# Nanobody designs against the chaperone modulatory protein CbpM

The starting design was a 120-residue nanobody that sat with its CDR3 loop against helices of CbpM, a chaperone modulatory protein from Burkholderiales. All structures and binding outcomes described here were computed, not measured.

Target sequence: MKLTLSEYILLDEQGTCSAQHLAEVSGLTTEELDELIESGVIVPFDEAAQPKLFHLRYVVTANMARKLRDDFELDHAGMTLAMTLIRRIDELEEEINAVRARFDLGDFGHRH

Starting design: EVQLVESGGGVVQPGGSLRLSCAASGFTIGSAEMYWYRQAAGIERELIARIRGDGSTDYVDSVKGRFTISRDNSENTMYLQMNSLRAEDTGLYYCAKKSKYKYFPSKLIWGQGTLVTVSS

Predicted starting complex, target first:
Amino acid sequence: MKLTLSEYILLDEQGTCSAQHLAEVSGLTTEELDELIESGVIVPFDEAAQPKLFHLRYVVTANMARKLRDDFELDHAGMTLAMTLIRRIDELEEEINAVRARFDLGDFGHRH
Amino acid sequence: EVQLVESGGGVVQPGGSLRLSCAASGFTIGSAEMYWYRQAAGIERELIARIRGDGSTDYVDSVKGRFTISRDNSENTMYLQMNSLRAEDTGLYYCAKKSKYKYFPSKLIWGQGTLVTVSS
């Protein structure tokens, strides 16, 4: 695996963790975490590396998955679907901010 | 859709100056963490400068004192002022923005790059 110092510094200054660490701190079983990895919800820095390493920010992702599993009694497929939808919400919220910024700049910056 | 468009690259003699622009659309740069990277032929992209939402900046040692990152919120544009240019500064220069994701790791969103050539 290769994580450049620049990427580490810029991406949250948090570093990396193992799959075991993610499972331990989130409360997911290793089987549940493996499902999220296999489905592409949680993505390692290098798919070919052993051991696989992940952004430490994935602790937030894994905690949300555990919370949803517990709150709604989800099985593995349900948890994976829920987290896929959560990822899409993140993406859409970023896109919504894009639309708002475009309107604000078009109306505001040049008339005043 | 977040877009970043670099401009201002060109050919310059050693010791010369250039100012690169990164025109942003789809977000307000004043609250964003943004970056300049460069890529010489055959080498991985390297970070050279960062500007945070609060306006604070960081530079790698090789450009410190020669390059200045700044932004103009009214034009939604980030700049890289490059002074005392050297042959080793030749490369493609990219701007990038850090995404704001709540539940997943952030990623970088990249511009297309602008070419800077420092002719010896």

Numbering runs sequentially along each chain, without an antibody scheme. In CDR3, Tyr103 and Phe104 lay against a largely nonpolar target surface that included Val41, Met64, Met83 and Ile86. Binder Lys97 and Lys98 formed salt bridges with target Glu94 and Asp12 respectively, while Arg50 and Arg52 of CDR2 paired with target Glu13.

Candidate 1. The call for F104H was that predicted binding fell sharply. The binder's phenylalanine had nestled among target Val41, Thr61, Met83, Ile86 and Arg87. Histidine is smaller and more polar, and probably suited this greasy pocket poorly, although the variant could not be placed reliably enough to tell. The starting design remained the working design.

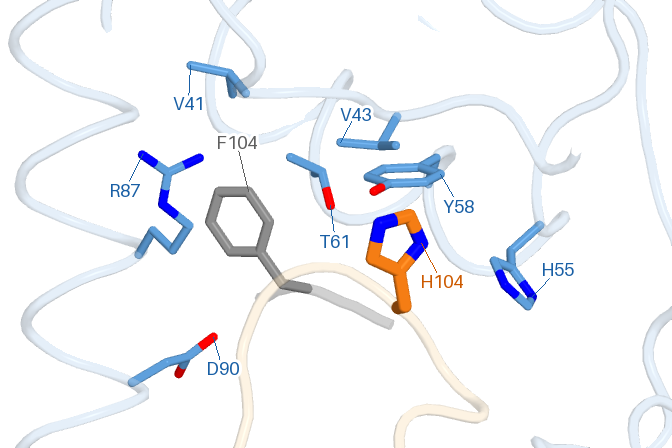
F104H laid onto the earlier pose, with the old side chain gray, the new one orange and target residues, including Val41, Thr61 and Arg87, blue. Dashes in these pictures mark polar contacts in a single prediction; a bond that most other predictions lack is treated as absent in the text.

Candidate 2. The G26M and S99A replacements enhanced predicted affinity. In CDR3, Ala99 rested against target Glu94, which serine had only grazed, while Met26 in CDR1 brushed target Val99 and Arg102. Binder Phe27 and Thr28 gained contacts with target Ala98 and Ala101, and binder Lys107 paired with target Glu91, though binder Lys100 lost its backbone hydrogen bond. Closer seating of CDR1 may explain the gain, but neither replacement was tested alone here. Both entered the working design.

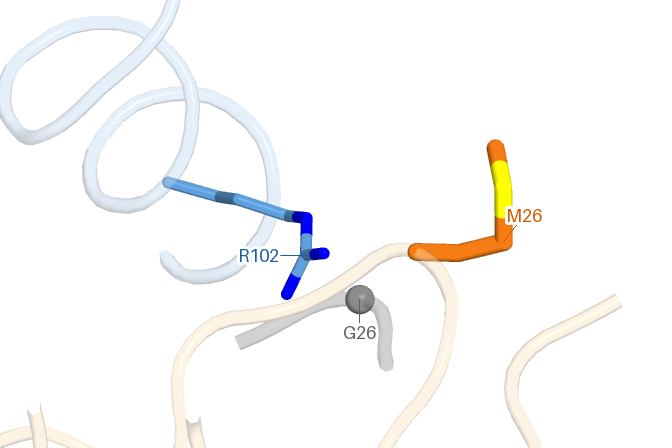
G26M beside target Arg102, with the old binder laid onto the new pose.

Candidate 3. With F104D and S106D in place, the nanobody was expected to bind far worse. Binder Phe104 had filled the nonpolar pocket, and binder Ser106 had hydrogen-bonded to target Asp12. No dependable pose emerged. Burying one carboxylate and placing another beside an acidic residue could each have been costly, and both replacements were dropped.

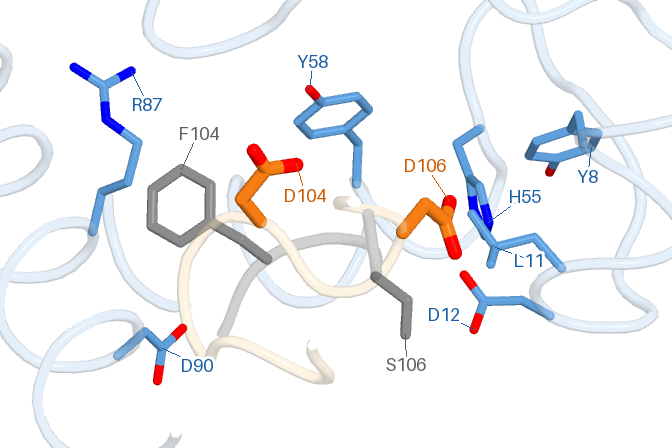
F104D and S106D laid onto the earlier pose near target Asp12, Tyr58, Arg87 and Asp90.

Candidate 4. The S106R variant, set against the working design, was modelled as a much weaker binder. Arginine might seem a natural partner for target Asp12, but exchanging the small, hydrogen-bonded serine for it left the complex without a trustworthy arrangement. The site may have lacked room for so long a side chain. Serine stayed.

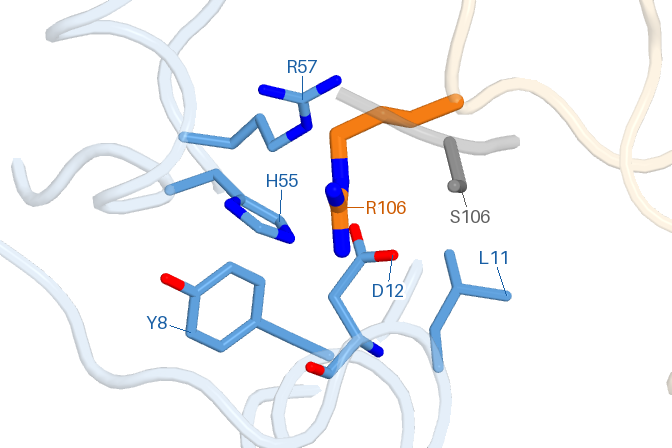
S106R laid onto the earlier pose near target Asp12, His55 and Arg57.

Candidate 5. Due to F104S, the predicted interaction was severely undermined. Serine offered almost none of the surface with which the phenyl ring had met target Val41, Met83 and Ile86, so it probably left the pocket empty. Its own contacts could not be assigned with confidence, and it was not kept.

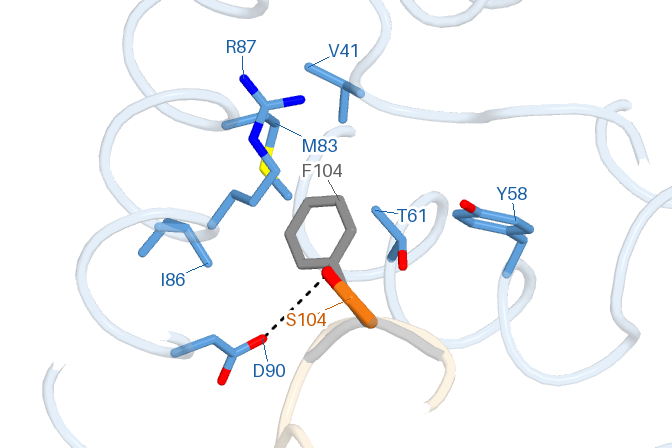
F104S among target Val41, Thr61, Met83 and Ile86.

Candidate 6. The entry for T28S with Y101L showed essentially no predicted change from the working design. Binder Ser28 still touched target Arg102 but gave up threonine's contacts with target Ala101 and Leu105. Binder Leu101 kept the backbone hydrogen bond to target Arg57 and lay against target Asp90 and Glu91, though no longer Glu94. The two replacements could have been neutral or could have offset each other, and the pair was not adopted.

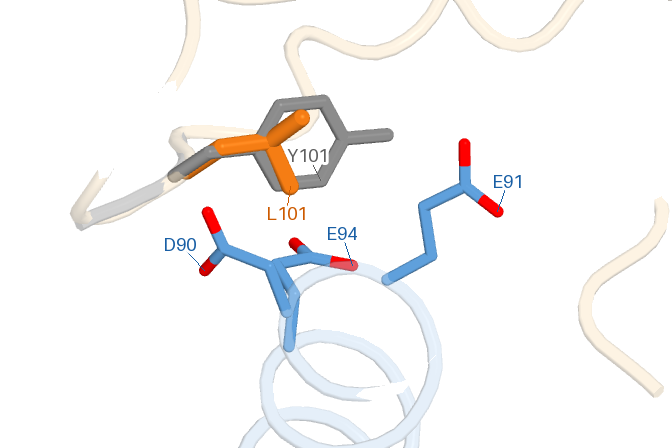
Y101L beside target Asp90, Glu91 and Glu94.

Candidate 7. For F104L, the call was a steep drop in computed binding. Leucine preserved the hydrophobic character of the position, yet the variant found no convincing fit. Taken with the histidine and serine results, this suggested that the pocket around target Val41, Met83 and Ile86 needed the size and flat shape of a phenyl ring as well as its greasiness. Phenylalanine was retained.

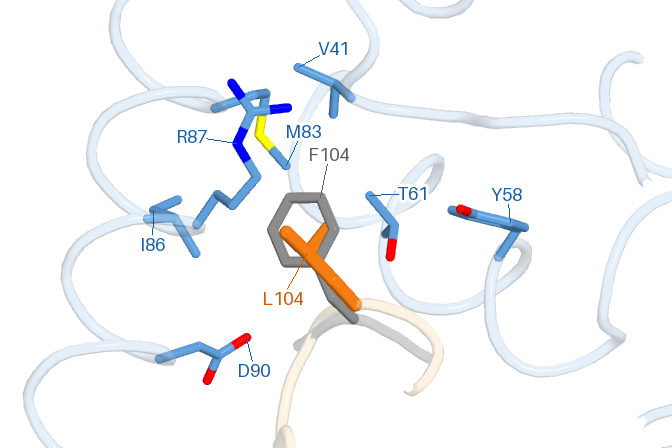
F104L among target Val41, Met83, Ile86 and Arg87.

Candidate 8. The T28S and S56T replacements were about neutral for predicted affinity. Without threonine's methyl group, binder Ser28 lost target Leu105 but still met target Ala101 and Arg102. Position 56 in CDR2 made no lasting contact as either serine or threonine. Little changed at the interface, and the working design stood.

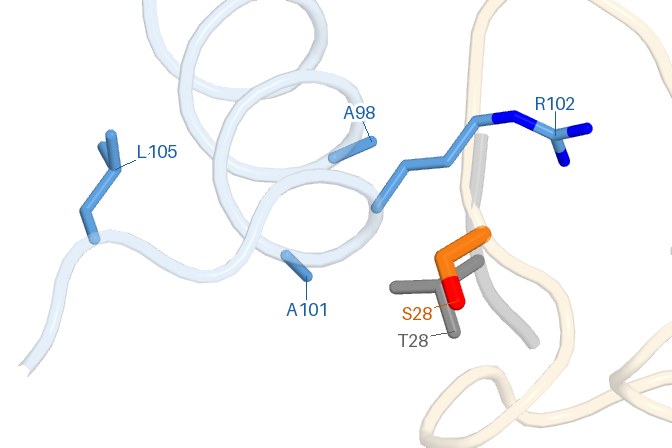
T28S beside target Ala98, Ala101, Arg102 and Leu105.

Candidate 9. With R52K in place, the nanobody was expected to bind about as well as before. Lysine kept the positive charge in CDR2 but not arginine's salt bridge to target Glu13, and the bridge from binder Lys98 to target Asp12 also disappeared. These pairs apparently contributed little, as is common for salt bridges near solvent. The replacement was not carried forward.

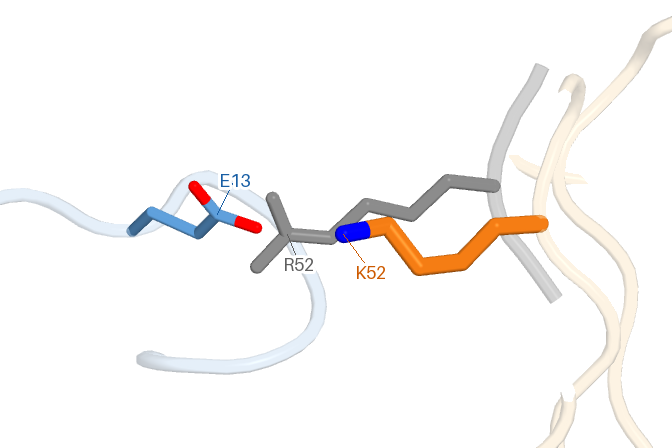
R52K near target Glu13.

Candidate 10. The Y101L variant, compared with the working design, was a stronger binder in the prediction. Leucine held tyrosine's backbone hydrogen bond to target Arg57 and its contacts with target Asp90 and Glu91. Binder Phe27 reached target Val99, binder Thr28 made a main-chain hydrogen bond with target Ala98, and binder Lys102 paired with target Glu93, although some contacts with target Asp12, Asp90 and Glu94 were lost. The smaller side chain may have let both loops settle along the helix, a benefit that T28S perhaps masked in candidate 6. Y101L joined the working design.

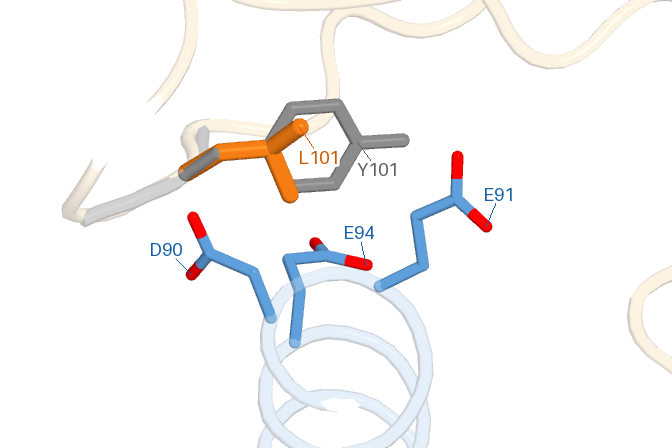
Y101L against target Asp90, Glu91 and Glu94.

Candidate 11. Owing to M26G and E33N, the modelled interaction was weakened. Binder Met26 had by now come to rest on target Phe103, a contact that glycine could not supply. Binder Val2, Phe27 and Thr28 also lost interactions along the same helix. Binder Asn33 removed a negative charge near target Glu13, which should have been harmless or helpful, so the missing methionine was the likelier cause. The pair was set aside.

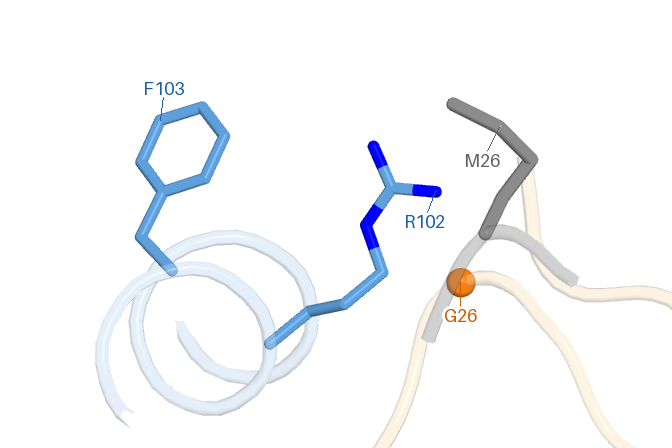
M26G near target Arg102 and Phe103.

Candidate 12. The entry for E33N with K98E was a predicted improvement on the working design. Binder Glu33 had sat close to the like-charged target Glu13, with which binder Lys98 had formed a salt bridge. Neither new residue made a steady contact, while binder Ser25 gained a backbone hydrogen bond with target Arg102. Relief of repulsion may have outweighed the lost bridge, but the credit could not be divided. Both replacements were carried forward.

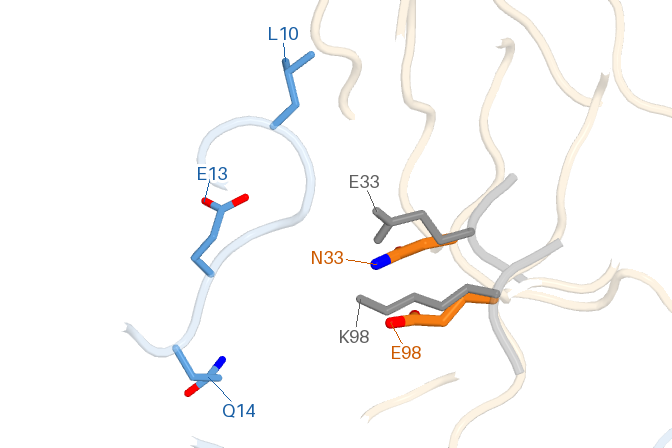
E33N and K98E near target Leu10, Glu13 and Gln14.

Candidate 13. The call on Y103M with K107H was that predicted binding went down. Binder Met103 still lay against target Met64 and Ile86 and added Val60, but lost tyrosine's main-chain pairing with target Thr61. Binder His107 touched target Glu91 without lysine's salt bridge, as fits a mostly uncharged side chain. Binder Ser25 lost its hydrogen bond too. Either replacement could have been responsible, and neither was kept.

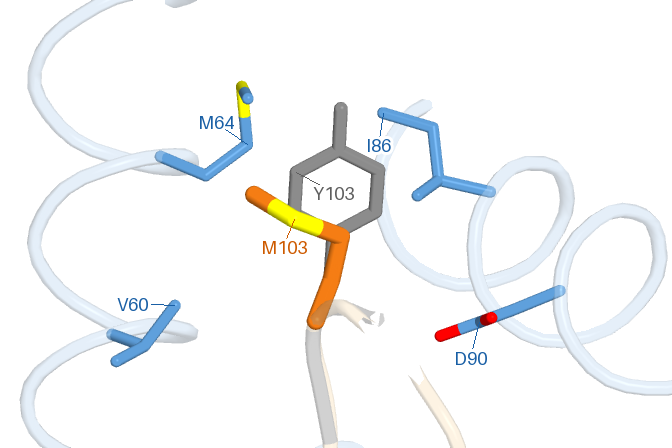
Y103M among target Val60, Met64, Ile86 and Asp90.

Candidate 14. The L101Y replacement reduced computed affinity, in agreement with candidate 10. Both residues met target Arg57, Asp90, Glu91 and Glu94 here, so their own contacts did not explain the difference. Binder Phe104 regained a backbone hydrogen bond to target Asp90, but binder Ser25 lost its bond to target Arg102 and binder Lys107 its packing against target Glu91. The bulkier ring may have shifted the binder's seating. Leucine stayed.

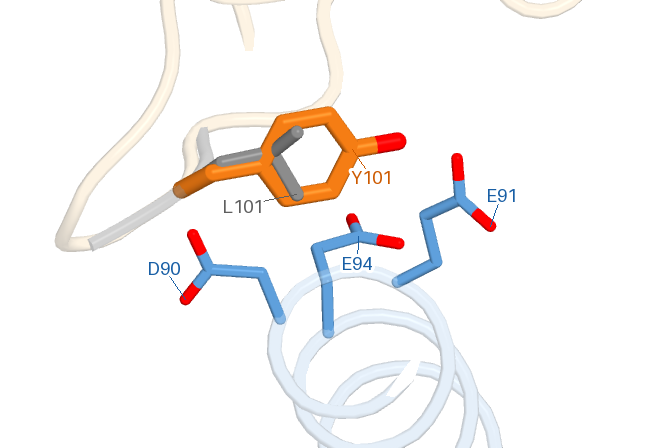
L101Y beside target Asp90, Glu91 and Glu94.

Candidate 15. With R50M and P105D in place, the nanobody was predicted to bind less well. Binder Met50 picked up target Leu10, where arginine had only skimmed target Ile9. Binder Asp105 hydrogen-bonded to target His55 but gave up proline's contact with target Arg57. Nearby, binder Tyr103 lost its main-chain pairing with target Thr61 and its contact with target Ile86. Proline's rigidity may have held the loop in shape, though it was not tested separately. Both replacements were discarded.

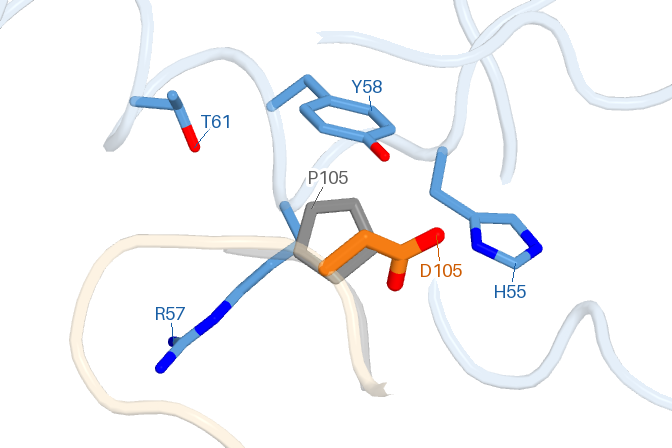
P105D beside target His55, Arg57, Tyr58 and Thr61.

Candidate 16. The variant carrying F27I and Y59F was modelled as roughly equivalent to the working design. Binder Ile27 covered target Ala98 and Val99 as phenylalanine had, suggesting that this patch accepted nonpolar bulk with or without a ring. Position 59 in CDR2 had no consistent target contact in either form. The working design was left as it was.

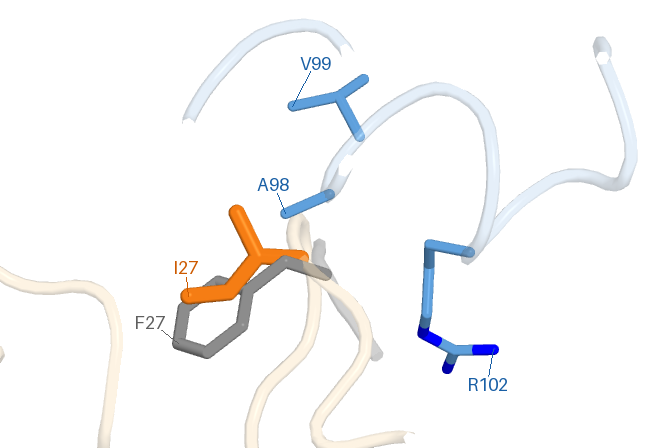
F27I beside target Ala98, Val99 and Arg102.

Candidate 17. Due to L101T, the computed interaction was greatly weakened. Threonine touched only target Asp90, losing leucine's contacts with target Glu91 and Glu94 and its backbone hydrogen bond to target Arg57. The short, beta-branched side chain probably covered too little of the helix and may have altered the loop's conformation. New contacts from binder Leu47 and Arg50 to target Leu11 did not compensate, and leucine was retained.

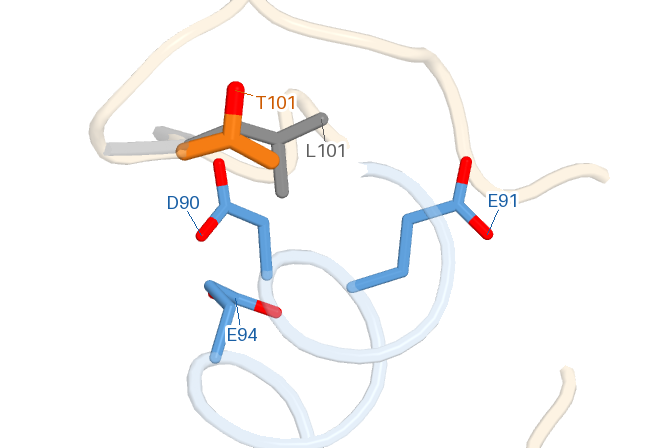
L101T near target Asp90, Glu91 and Glu94.

Candidate 18. The entry for K102N with L108Y showed no appreciable change in predicted binding. Binder Asn102 preserved lysine's backbone hydrogen bonds to target Arg57 and Asp90. Binder Tyr108 reached target Leu3, where leucine had lacked a stable partner, and framework Tyr37 and Arg45 also met the target's N-terminal stretch. Binder Lys107, however, lost its salt bridge to target Glu91. Gains and losses may have balanced, and neither replacement was adopted.

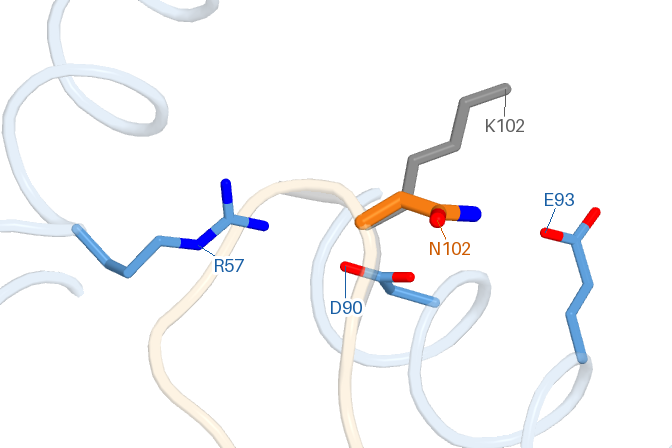
K102N near target Arg57, Asp90 and Glu93.

The best design overall was candidate 12, which carried G26M, E33N, K98E, S99A and Y101L. It was predicted to bind far better than the starting design, with moderate confidence in the modelled interface.

Final design: EVQLVESGGGVVQPGGSLRLSCAASMFTIGSANMYWYRQAAGIERELIARIRGDGSTDYVDSVKGRFTISRDNSENTMYLQMNSLRAEDTGLYYCAKEAKLKYFPSKLIWGQGTLVTVSS

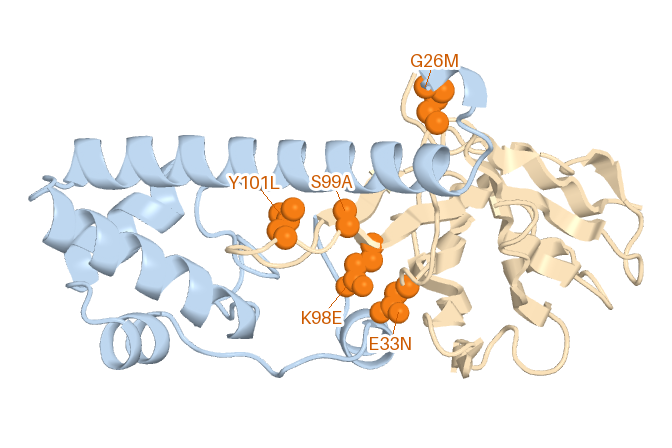
The whole final complex, with the target pale blue, the binder pale orange and side chains that differ from the start as orange spheres.

The predictions favored a binder anchored through CDR3, with Phe104 in the pocket formed by target Val41, Thr61, Met83, Ile86 and Arg87. Around that anchor they favored leucine at binder position 101 over tyrosine or threonine, and a small serine at 106. Paired replacements also pointed to keeping binder Tyr103, a rigid Pro105 and a positive Lys107 facing target Glu91. CDR1 supplied a second patch along target Ala98 to Phe103, using Met26, a nonpolar residue at 27 and Thr28. The best design also had a small alanine at binder position 99 and a neutral residue at 33, near target Glu13, whereas the conservative changes tried in CDR2 mattered little. In the binder, the predictions weighed most heavily against a polar, charged or aliphatic residue at 104, a bulky charged one at 106, and a short polar one at 101.